User: The target is a deaminase from Actinomycetota, possibly just one domain of it: MPFIRAWRYDVSQPVAHYSASYRAGDLLFVSGQLGLADGSLVEGVELQTAQALTNAQGVLMDHGLTLADVVKCTVFMTDIENFSTINSVYADAFGEHRPSRSAIAVKALPLGGLVEIEAIAHISSP
The starting binder is a nanobody: QVQLQESGGGLVQAGGSLRLSCAASGSISNILYTGWYRQAPGKEREFVAAIFRSGRTKYADSVKGRFTISRDNAKNTVYLQMNSLKPEDTAVYYCAVLKLTRSGDLYWGQGTQVTVSS

Predicted structure:
């Protein structure tokens, strides 16, 4: 039996045929982040939300940005009943910053994720 | 860098109680949550409990009603009160934090042994 390869997300390395982020003019598009730590999904929607937002901030910081520079989030969840729980953790991560947002329930997310978060950030200066 | 020091482990009889402590020092800003994980011999590390910046808590089903996570902000310390302990709770218990920083990784303590005897 082959060894079990742990799923590992490295924001500086492509994982499939897409980039972790993509700059278009003054906007940075951040690919959807799952709640992965050390290649595995963390347990439960609360921890996955926290982890996804932290992973998104990691991508942003490679470009000198933080969550404070985000202008749009899209939050995907697999169960709308998780909305208030996701929202509580989301608010903890963003603090006083309130970017525009869509939140939707979807049939499924990759790897069995419970939540996925993509972001668009504004690049105000180099 | 954040540094985490666990304490409070030890040997206890089934039905007993222990309180674990996780003291955070160093770079402790921007912690989104502090959690406890455990690893028993021959098993994978598993989630036990977490407390978020807001004070919201989450527990693994196996410990709900028996374990309570809490925080003392003045001491930068998170506690895990473990009541009604069972032999199945025997493990090394690890404190971990998730910070909103560049790395996106969990920061781990060194662990403290909890042994529950029959």
């Amino acid at each position: 039996m082959p060894f079990i390869r742990a799923w590992r997300y490295d924001v500086s390395q492509p994982v499939a045929h897409y980039s972790a982020s993509y700059r278009a003019g003054d906007l940075l598009f951040v690919s959807g982040q799952l709640g992965l730590a050390d290649g595995s999904l963390v347990e439960g929607v609360e921890l996955q939300t926290a982890q996804a937002l932290t992973n998104a901030q990691g991508v942003l910081m490679d470009h000198g940005l933080t969550l404070a520079d985000v202008v749009k989030c899209t939050v995907f969840m697999t169960d709308i009943e998780n909305f208030s729980t996701i929202n509580s953790v989301y608010a903890d991560a963003f603090g006083e910053h309130r970017p525009s947002r869509s939140a939707i329930a979807v049939k499924a997310l990759p790897l069995g994720g419970l939540v996925e978060i993509e972001a668009i950030a504004h690049i105000s200066s180099p | 860098q954040v540094q985490l020091q666990e304490s409070g482990g030890g040997l206890v009889q089934a039905g007993g109680s222990l309180r674990l402590s996780c003291a955070a020092s160093g770079s402790i800003s921007n912690i989104l949550y502090t959690g406890w994980y455990r690893q028993a011999p021959g098993k994978e590390r598993e989630f036990v409990a977490a407390i978020f910046r807001s004070g919201r808590t989450k527990y693994a089903d196996s410990v709900k009603g028996r374990f309570t996570i809490s925080r003392d902000n003045a001491k930068n310390t998170v506690y895990l009160q473990m009541n009604s302990l069972k032999p199945e709770d025997t493990a090394v218990y690890y404190c971990a934090v998730l910070k909103l920083t560049r790395s996106g990784d969990l920061y781990w303590g060194q662990g403290t042994q909890v042994t529950v005897s029959s």
Where does it sit?

Advisor: On a mostly helical surface, spanning target residues Glu46 to Asp62 and Thr85 to Ala93, with loop residues Asp38 and Glu43 nearby. Numbering runs sequentially along each chain, without an antibody scheme. The structures are models, so every effect on binding is a prediction rather than a measurement.

User: The first step is K58V. Binder Lys58, in CDR2, lies against target Glu46 and forms a salt bridge with it. What happens?

Advisor: It scores above the starting design and becomes the running best. Val58 still touches Glu46, while binder Phe52 gains contact with target Ala50, and binder Arg53 with target Asp92. A compact side chain may let the loop settle closer, outweighing the lost salt bridge.

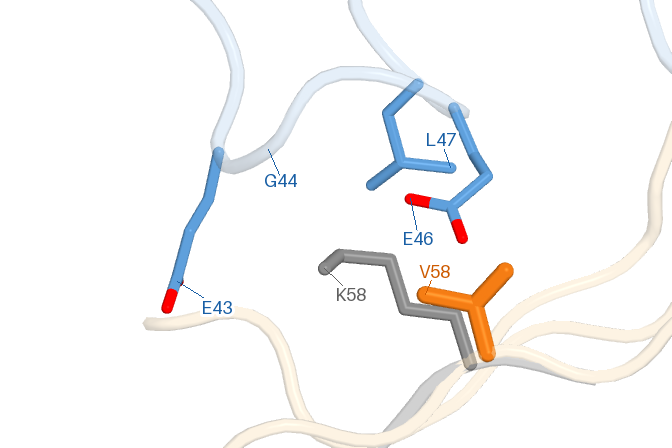
K58V near target Glu43, Glu46 and Leu47, with the old side chain gray, the new one orange and target residues blue. Dashes in these pictures mark polar contacts in a single prediction; the discussion ignores those that don't recur across predictions.

User: What about L100R? In CDR3, Leu100 rests against target Thr54 and Ala93, and its backbone hydrogen-bonds to Gln57.

Advisor: That scores far below the running best. Arg100 keeps the backbone bond and adds hydrogen bonds to Gln57 and the Ala93 backbone, but leucine's packing disappears. Binder Leu32 and Arg53 lose contacts too. Polar bonds seem a poor substitute for a nonpolar fit here.

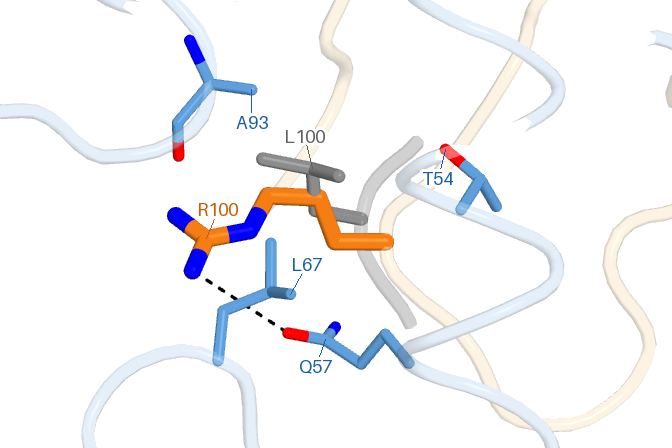
L100R with target Thr54, Gln57, Leu67 and Ala93.

User: And D105L? CDR3's Asp105 sits near target Asp38, another negative charge.

Advisor: The two designs score about level, so Asp105 stays. Leu105 only grazes Asp38. Any relief from repulsion may be offset by leaving a greasy side chain with little to cover.

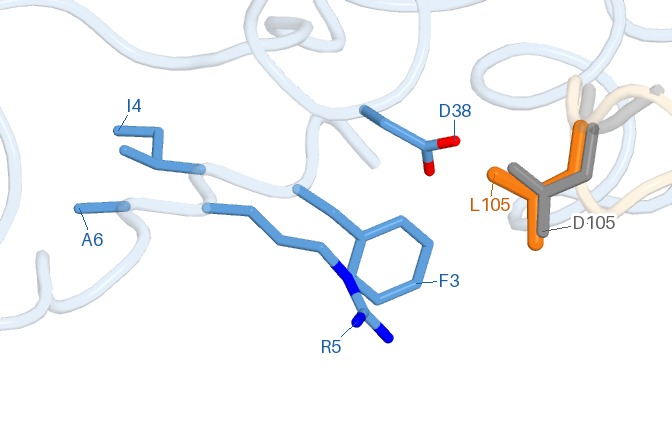
D105L with target Phe3, Arg5 and Asp38.

User: How does L100Y fare, replacing the leucine that touches target Thr54 and Ala93?

Advisor: It falls far below the running best. The model cannot place the binder reliably, so there are no new contacts to interpret. The aromatic ring may be too bulky for this spot.

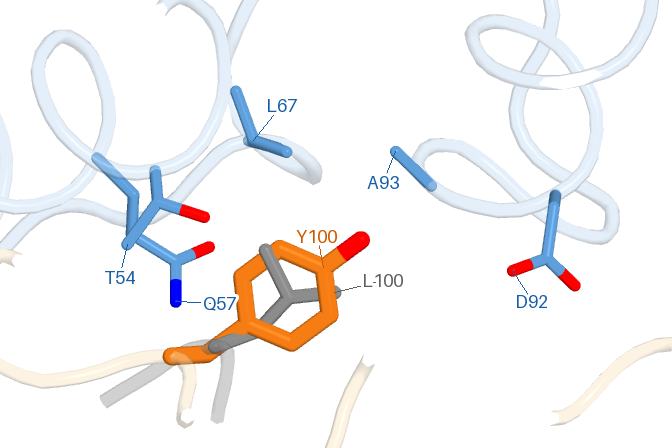
L100Y with target Thr54, Gln57 and Ala93.

User: Next is L32P, in CDR1, where Leu32 contacts target Ala50, Asp92 and Ala93.

Advisor: This scores far below the running best, and the binder's position is again uncertain. Proline shortens the side chain and restricts the backbone, so lost packing or a distorted loop could be responsible.

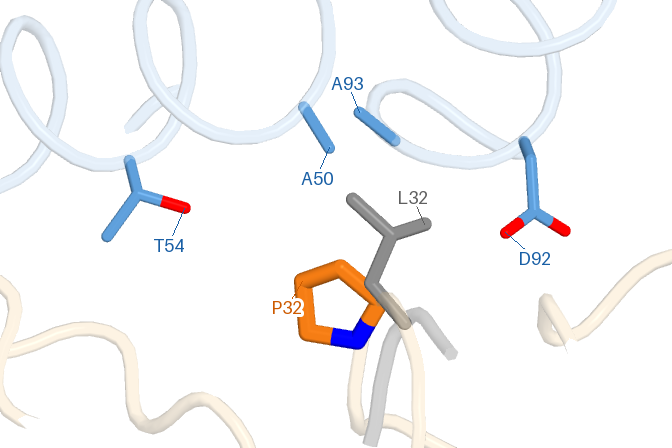
L32P with target Ala50, Thr54, Asp92 and Ala93.

User: What does S103Q do? Ser103, in CDR3, only brushes target Thr54.

Advisor: It scores roughly even with the running best and is not kept. Gln103 makes faint contact with target Tyr9. Neither side chain appears to contribute much.

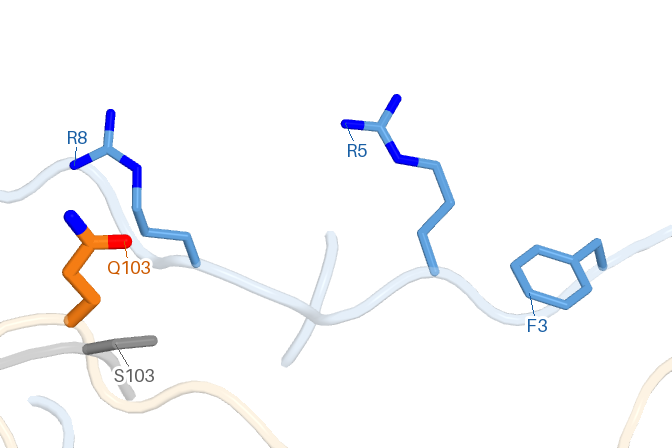
S103Q with target Phe3, Arg5 and Arg8.

User: What about D105N, at the aspartate beside target Asp38's like charge?

Advisor: It scores above the running best and is carried forward. Asn105 barely reaches Asp38, but the charge clash is gone. Since leucine also removed the charge without a gain, the benefit probably depends on staying small and polar as well.

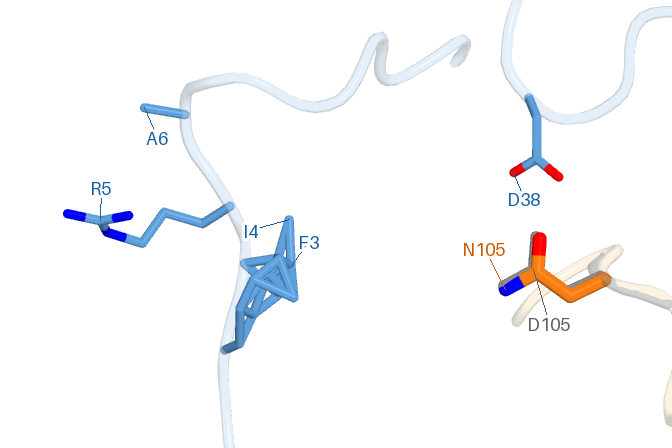
D105N with target Phe3, Arg5 and Asp38.

User: Then T101D. Thr101, in CDR3, lightly touches target Thr54, Gln57, Gly58 and Met61.

Advisor: The mutant scores above the running best and replaces it. Asp101 has the same slight contacts, while binder Arg53 gains a hydrogen bond to the target's Ala93 backbone. The effect may be indirect, since the aspartate's own contacts don't explain it.

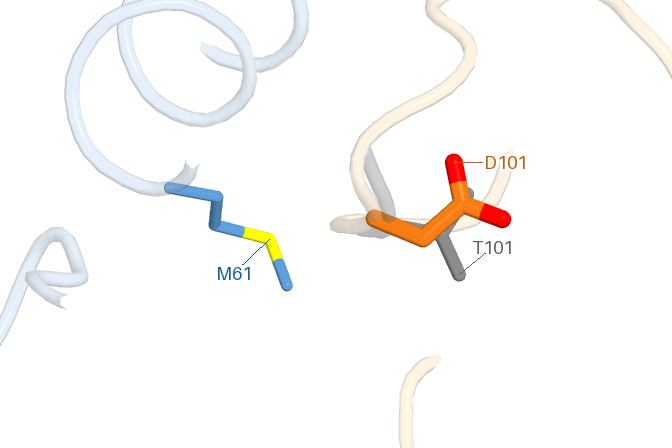
T101D beside target Met61.

User: And L100V, at the leucine lying against target Thr54 and Ala93?

Advisor: Far below the running best. Val100 touches Gln57, but loses the packing with Thr54 and Ala93 and the backbone hydrogen bond. Being nonpolar is apparently not enough, and leucine's reach and shape seem to matter.

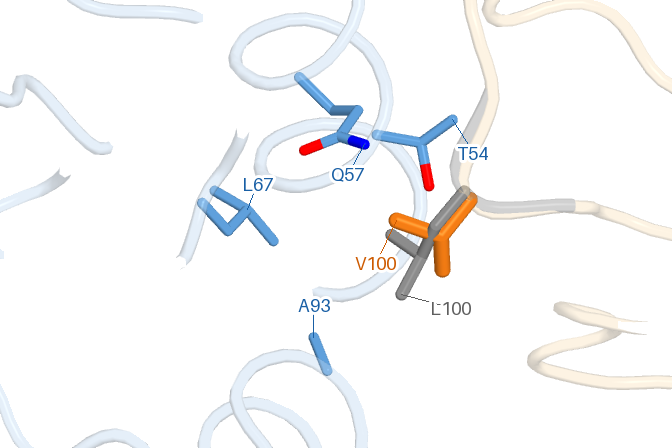
L100V with target Thr54, Gln57 and Ala93.

User: What happens with V58Y? Val58 currently rests on target Glu46.

Advisor: Tyrosine scores below the running best. It touches both Glu46 and target Val89, but binder Phe52 loses its contact with Glu46. The ring may crowd its neighbor, consistent with compact valine also beating the longer lysine.

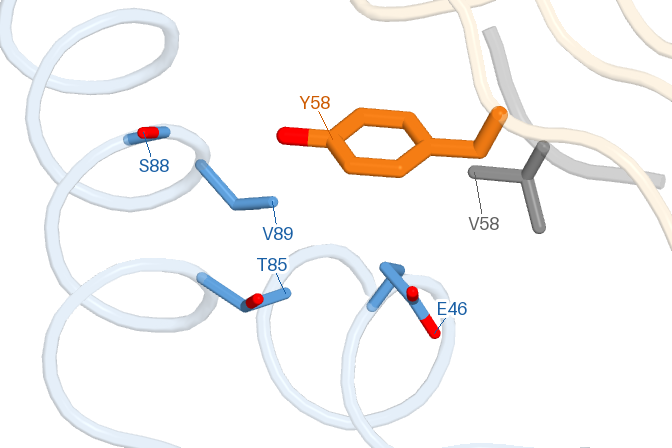
V58Y with target Glu46, Thr85, Ser88 and Val89.

User: How about R102L? CDR3's Arg102 lies along target Met61, hydrogen-bonds to its backbone and forms a salt bridge with Asp62.

Advisor: The result is below the running best. Leu102 keeps the Met61 packing but neither polar interaction. Binder Arg53 also loses its bond to target Ala93, and binder Arg56 its packing with target Ser88. Leucine likely replaces only the nonpolar stem of arginine, leaving the charged tip's work undone.

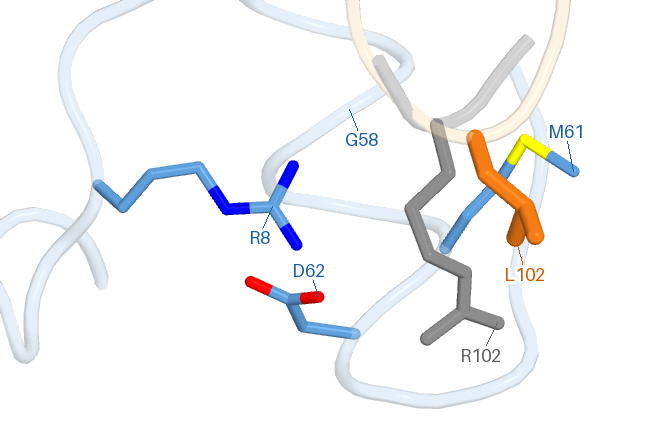
R102L with target Gly58, Met61 and Asp62.

User: And R56L? In CDR2, Arg56 touches target Ser88 and hydrogen-bonds to it.

Advisor: It scores about the same as the running best, so Arg56 remains. Leu56 only skims target Glu46, Ser88 and Val89, and binder Arg53 loses its bond to target Ala93. Those interactions appear dispensable in this setting.

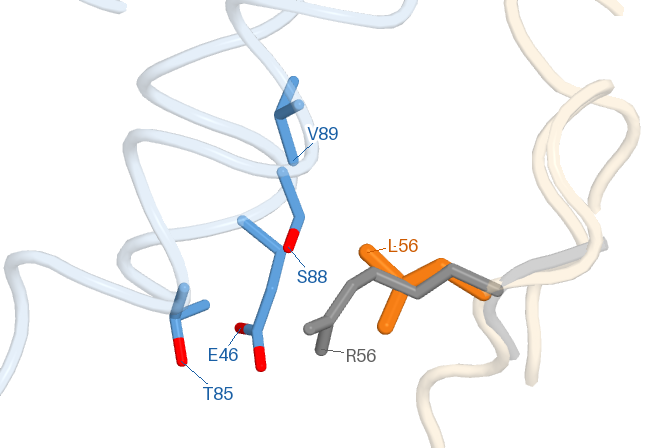
R56L with target Glu46, Ser88 and Val89.

User: Next is S54D. Ser54, in CDR2, hydrogen-bonds to target Asp92 through both backbone and side chain.

Advisor: This one scores below the running best. Asp54 loses those bonds and just grazes target Ser88, probably because Asp92 repels it. Contacts shift elsewhere: binder Arg53 gains a salt bridge with Asp92 but loses its bond to target Ala93, and binder Leu32 loses contact with Asp92.

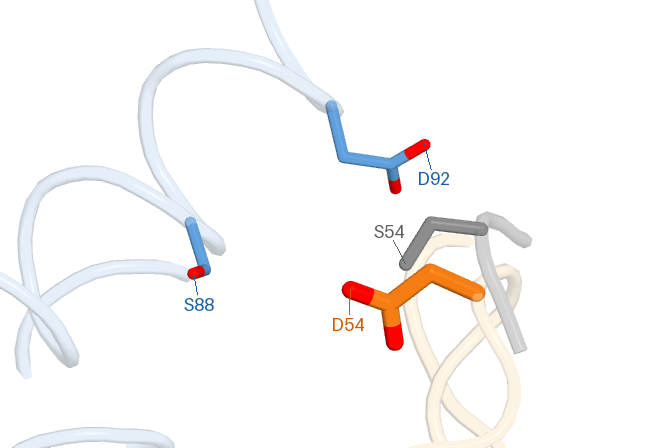
S54D with target Ser88 and Asp92.

User: What about D101K, where Asp101 has only glancing contact with target Thr54, Gln57, Gly58 and Met61?

Advisor: It lands far below the running best. Lys101 brushes the same residues, so the contacts offer no explanation. With aspartate above threonine and lysine far below aspartate, charge may matter, perhaps within a binder loop that already carries Lys99 and Arg102.

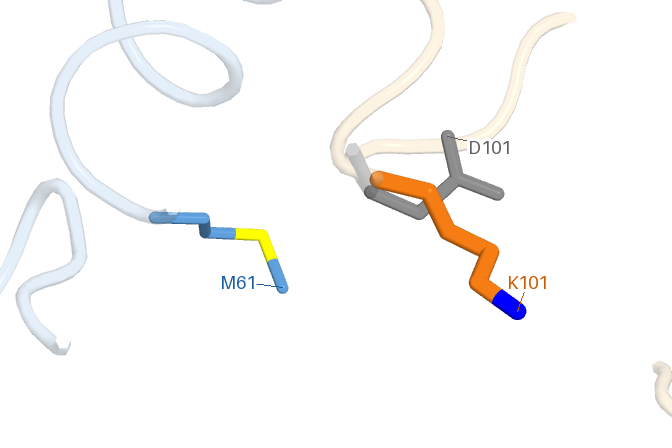
D101K beside target Met61.

User: And R102Y, replacing the arginine that engages target Met61 and Asp62?

Advisor: It scores below the running best. Like leucine, Tyr102 keeps the Met61 packing without the backbone bond or salt bridge. Both results suggest that covering Met61 alone is not enough.

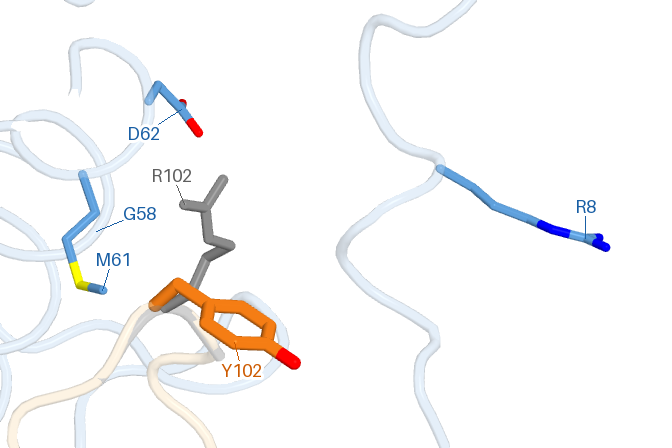
R102Y with target Gly58, Met61 and Asp62.

User: What does N105P do? Asn105 scarcely touches target Asp38.

Advisor: Proline scores below the running best. Its contact with Asp38 is just as faint, but binder Arg102 loses its salt bridge with target Asp62. New contacts, including a salt bridge from binder Arg53 to target Asp92, do not compensate. A stiffer backbone may reshape CDR3.

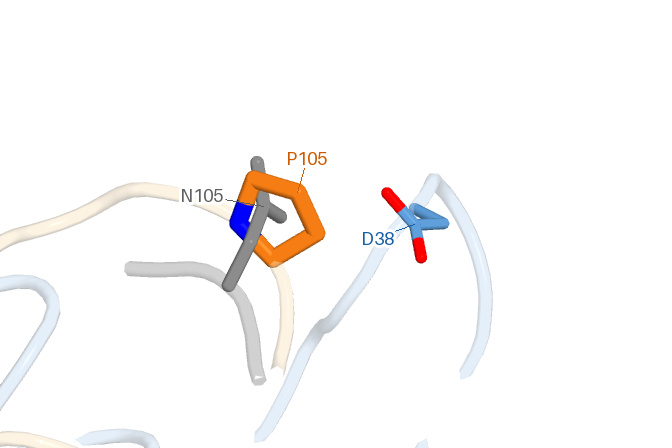
N105P beside target Asp38.

User: How does L100E fare, given Leu100's packing with target Thr54 and Ala93 and its backbone bond to Gln57?

Advisor: It scores far below the running best. Glu100 keeps only the backbone bond. Binder Leu32 and Arg53 both lose contact with target Ala93, although framework Phe47 picks up target Glu43. As with arginine, a charged group seems ill suited to this nonpolar spot.

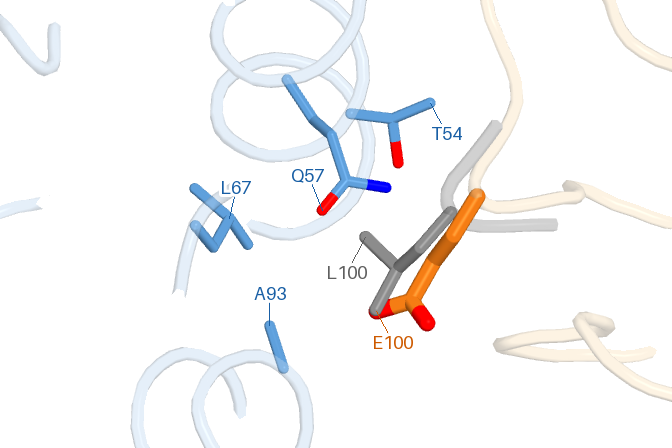
L100E with target Thr54, Gln57 and Ala93.

User: And G104T? The backbone of Gly104, in CDR3, hydrogen-bonds to target Gln51.

Advisor: It scores about level with the running best and is not carried forward. Thr104 preserves the bond and adds contact with target Thr54 and Asn55. There seems to be room for a small side chain, but no clear reward.

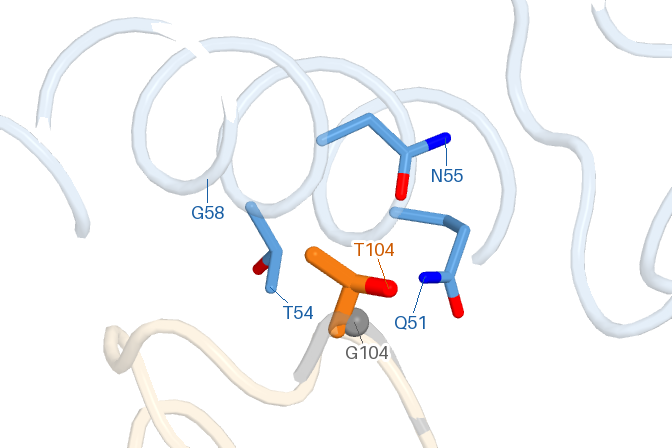
G104T with target Gln51, Thr54 and Asn55.

User: Which design comes out best overall?

Advisor: The one carrying K58V+T101D+D105N. It scores far above the starting design, and its interface is predicted with confidence.
Its sequence is: QVQLQESGGGLVQAGGSLRLSCAASGSISNILYTGWYRQAPGKEREFVAAIFRSGRTVYADSVKGRFTISRDNAKNTVYLQMNSLKPEDTAVYYCAVLKLDRSGNLYWGQGTQVTVSS

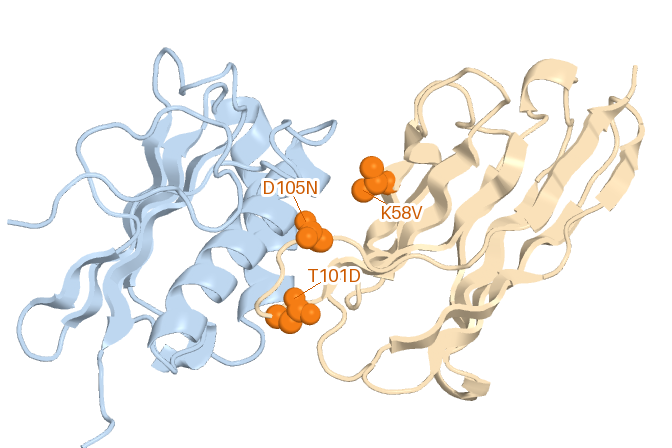
The whole final complex, with the target pale blue, the binder pale orange and the side chains that differ from the start as orange spheres.

User: So what does this target want from a binder?

Advisor: The predictions favor a well-fitted nonpolar center. Binder Leu100 covers target Thr54 and Ala93, and every replacement tried scores far below it. Binder Leu32 covers target Ala50, Asp92 and Ala93, though only proline was tested there. Binder Tyr33, Phe47, Phe52 and Leu98 extend the packing along the target's Glu46 to Thr54 stretch, but none was mutated.

Around that center, they favor polar partners for the target's acids: binder Arg102 for Asp62, and the small hydrogen-bonding Ser54 for Asp92, whose backbone binder Arg53 also holds. Elsewhere on the binder, they prefer compact valine at 58, aspartate at 101 and neutral, polar asparagine at 105. Positions 56, 103 and 104 each tolerate the substitution tried.

The models argue against acidic side chains facing target Asp38 or Asp92, and against giving up the salt bridge to Asp62. On the binder, they also disfavor lysine at 101, tyrosine at 58, proline at 32 or 105, and a charged, bulkier or shorter residue at 100. Extra contacts alone do not reliably improve predicted binding.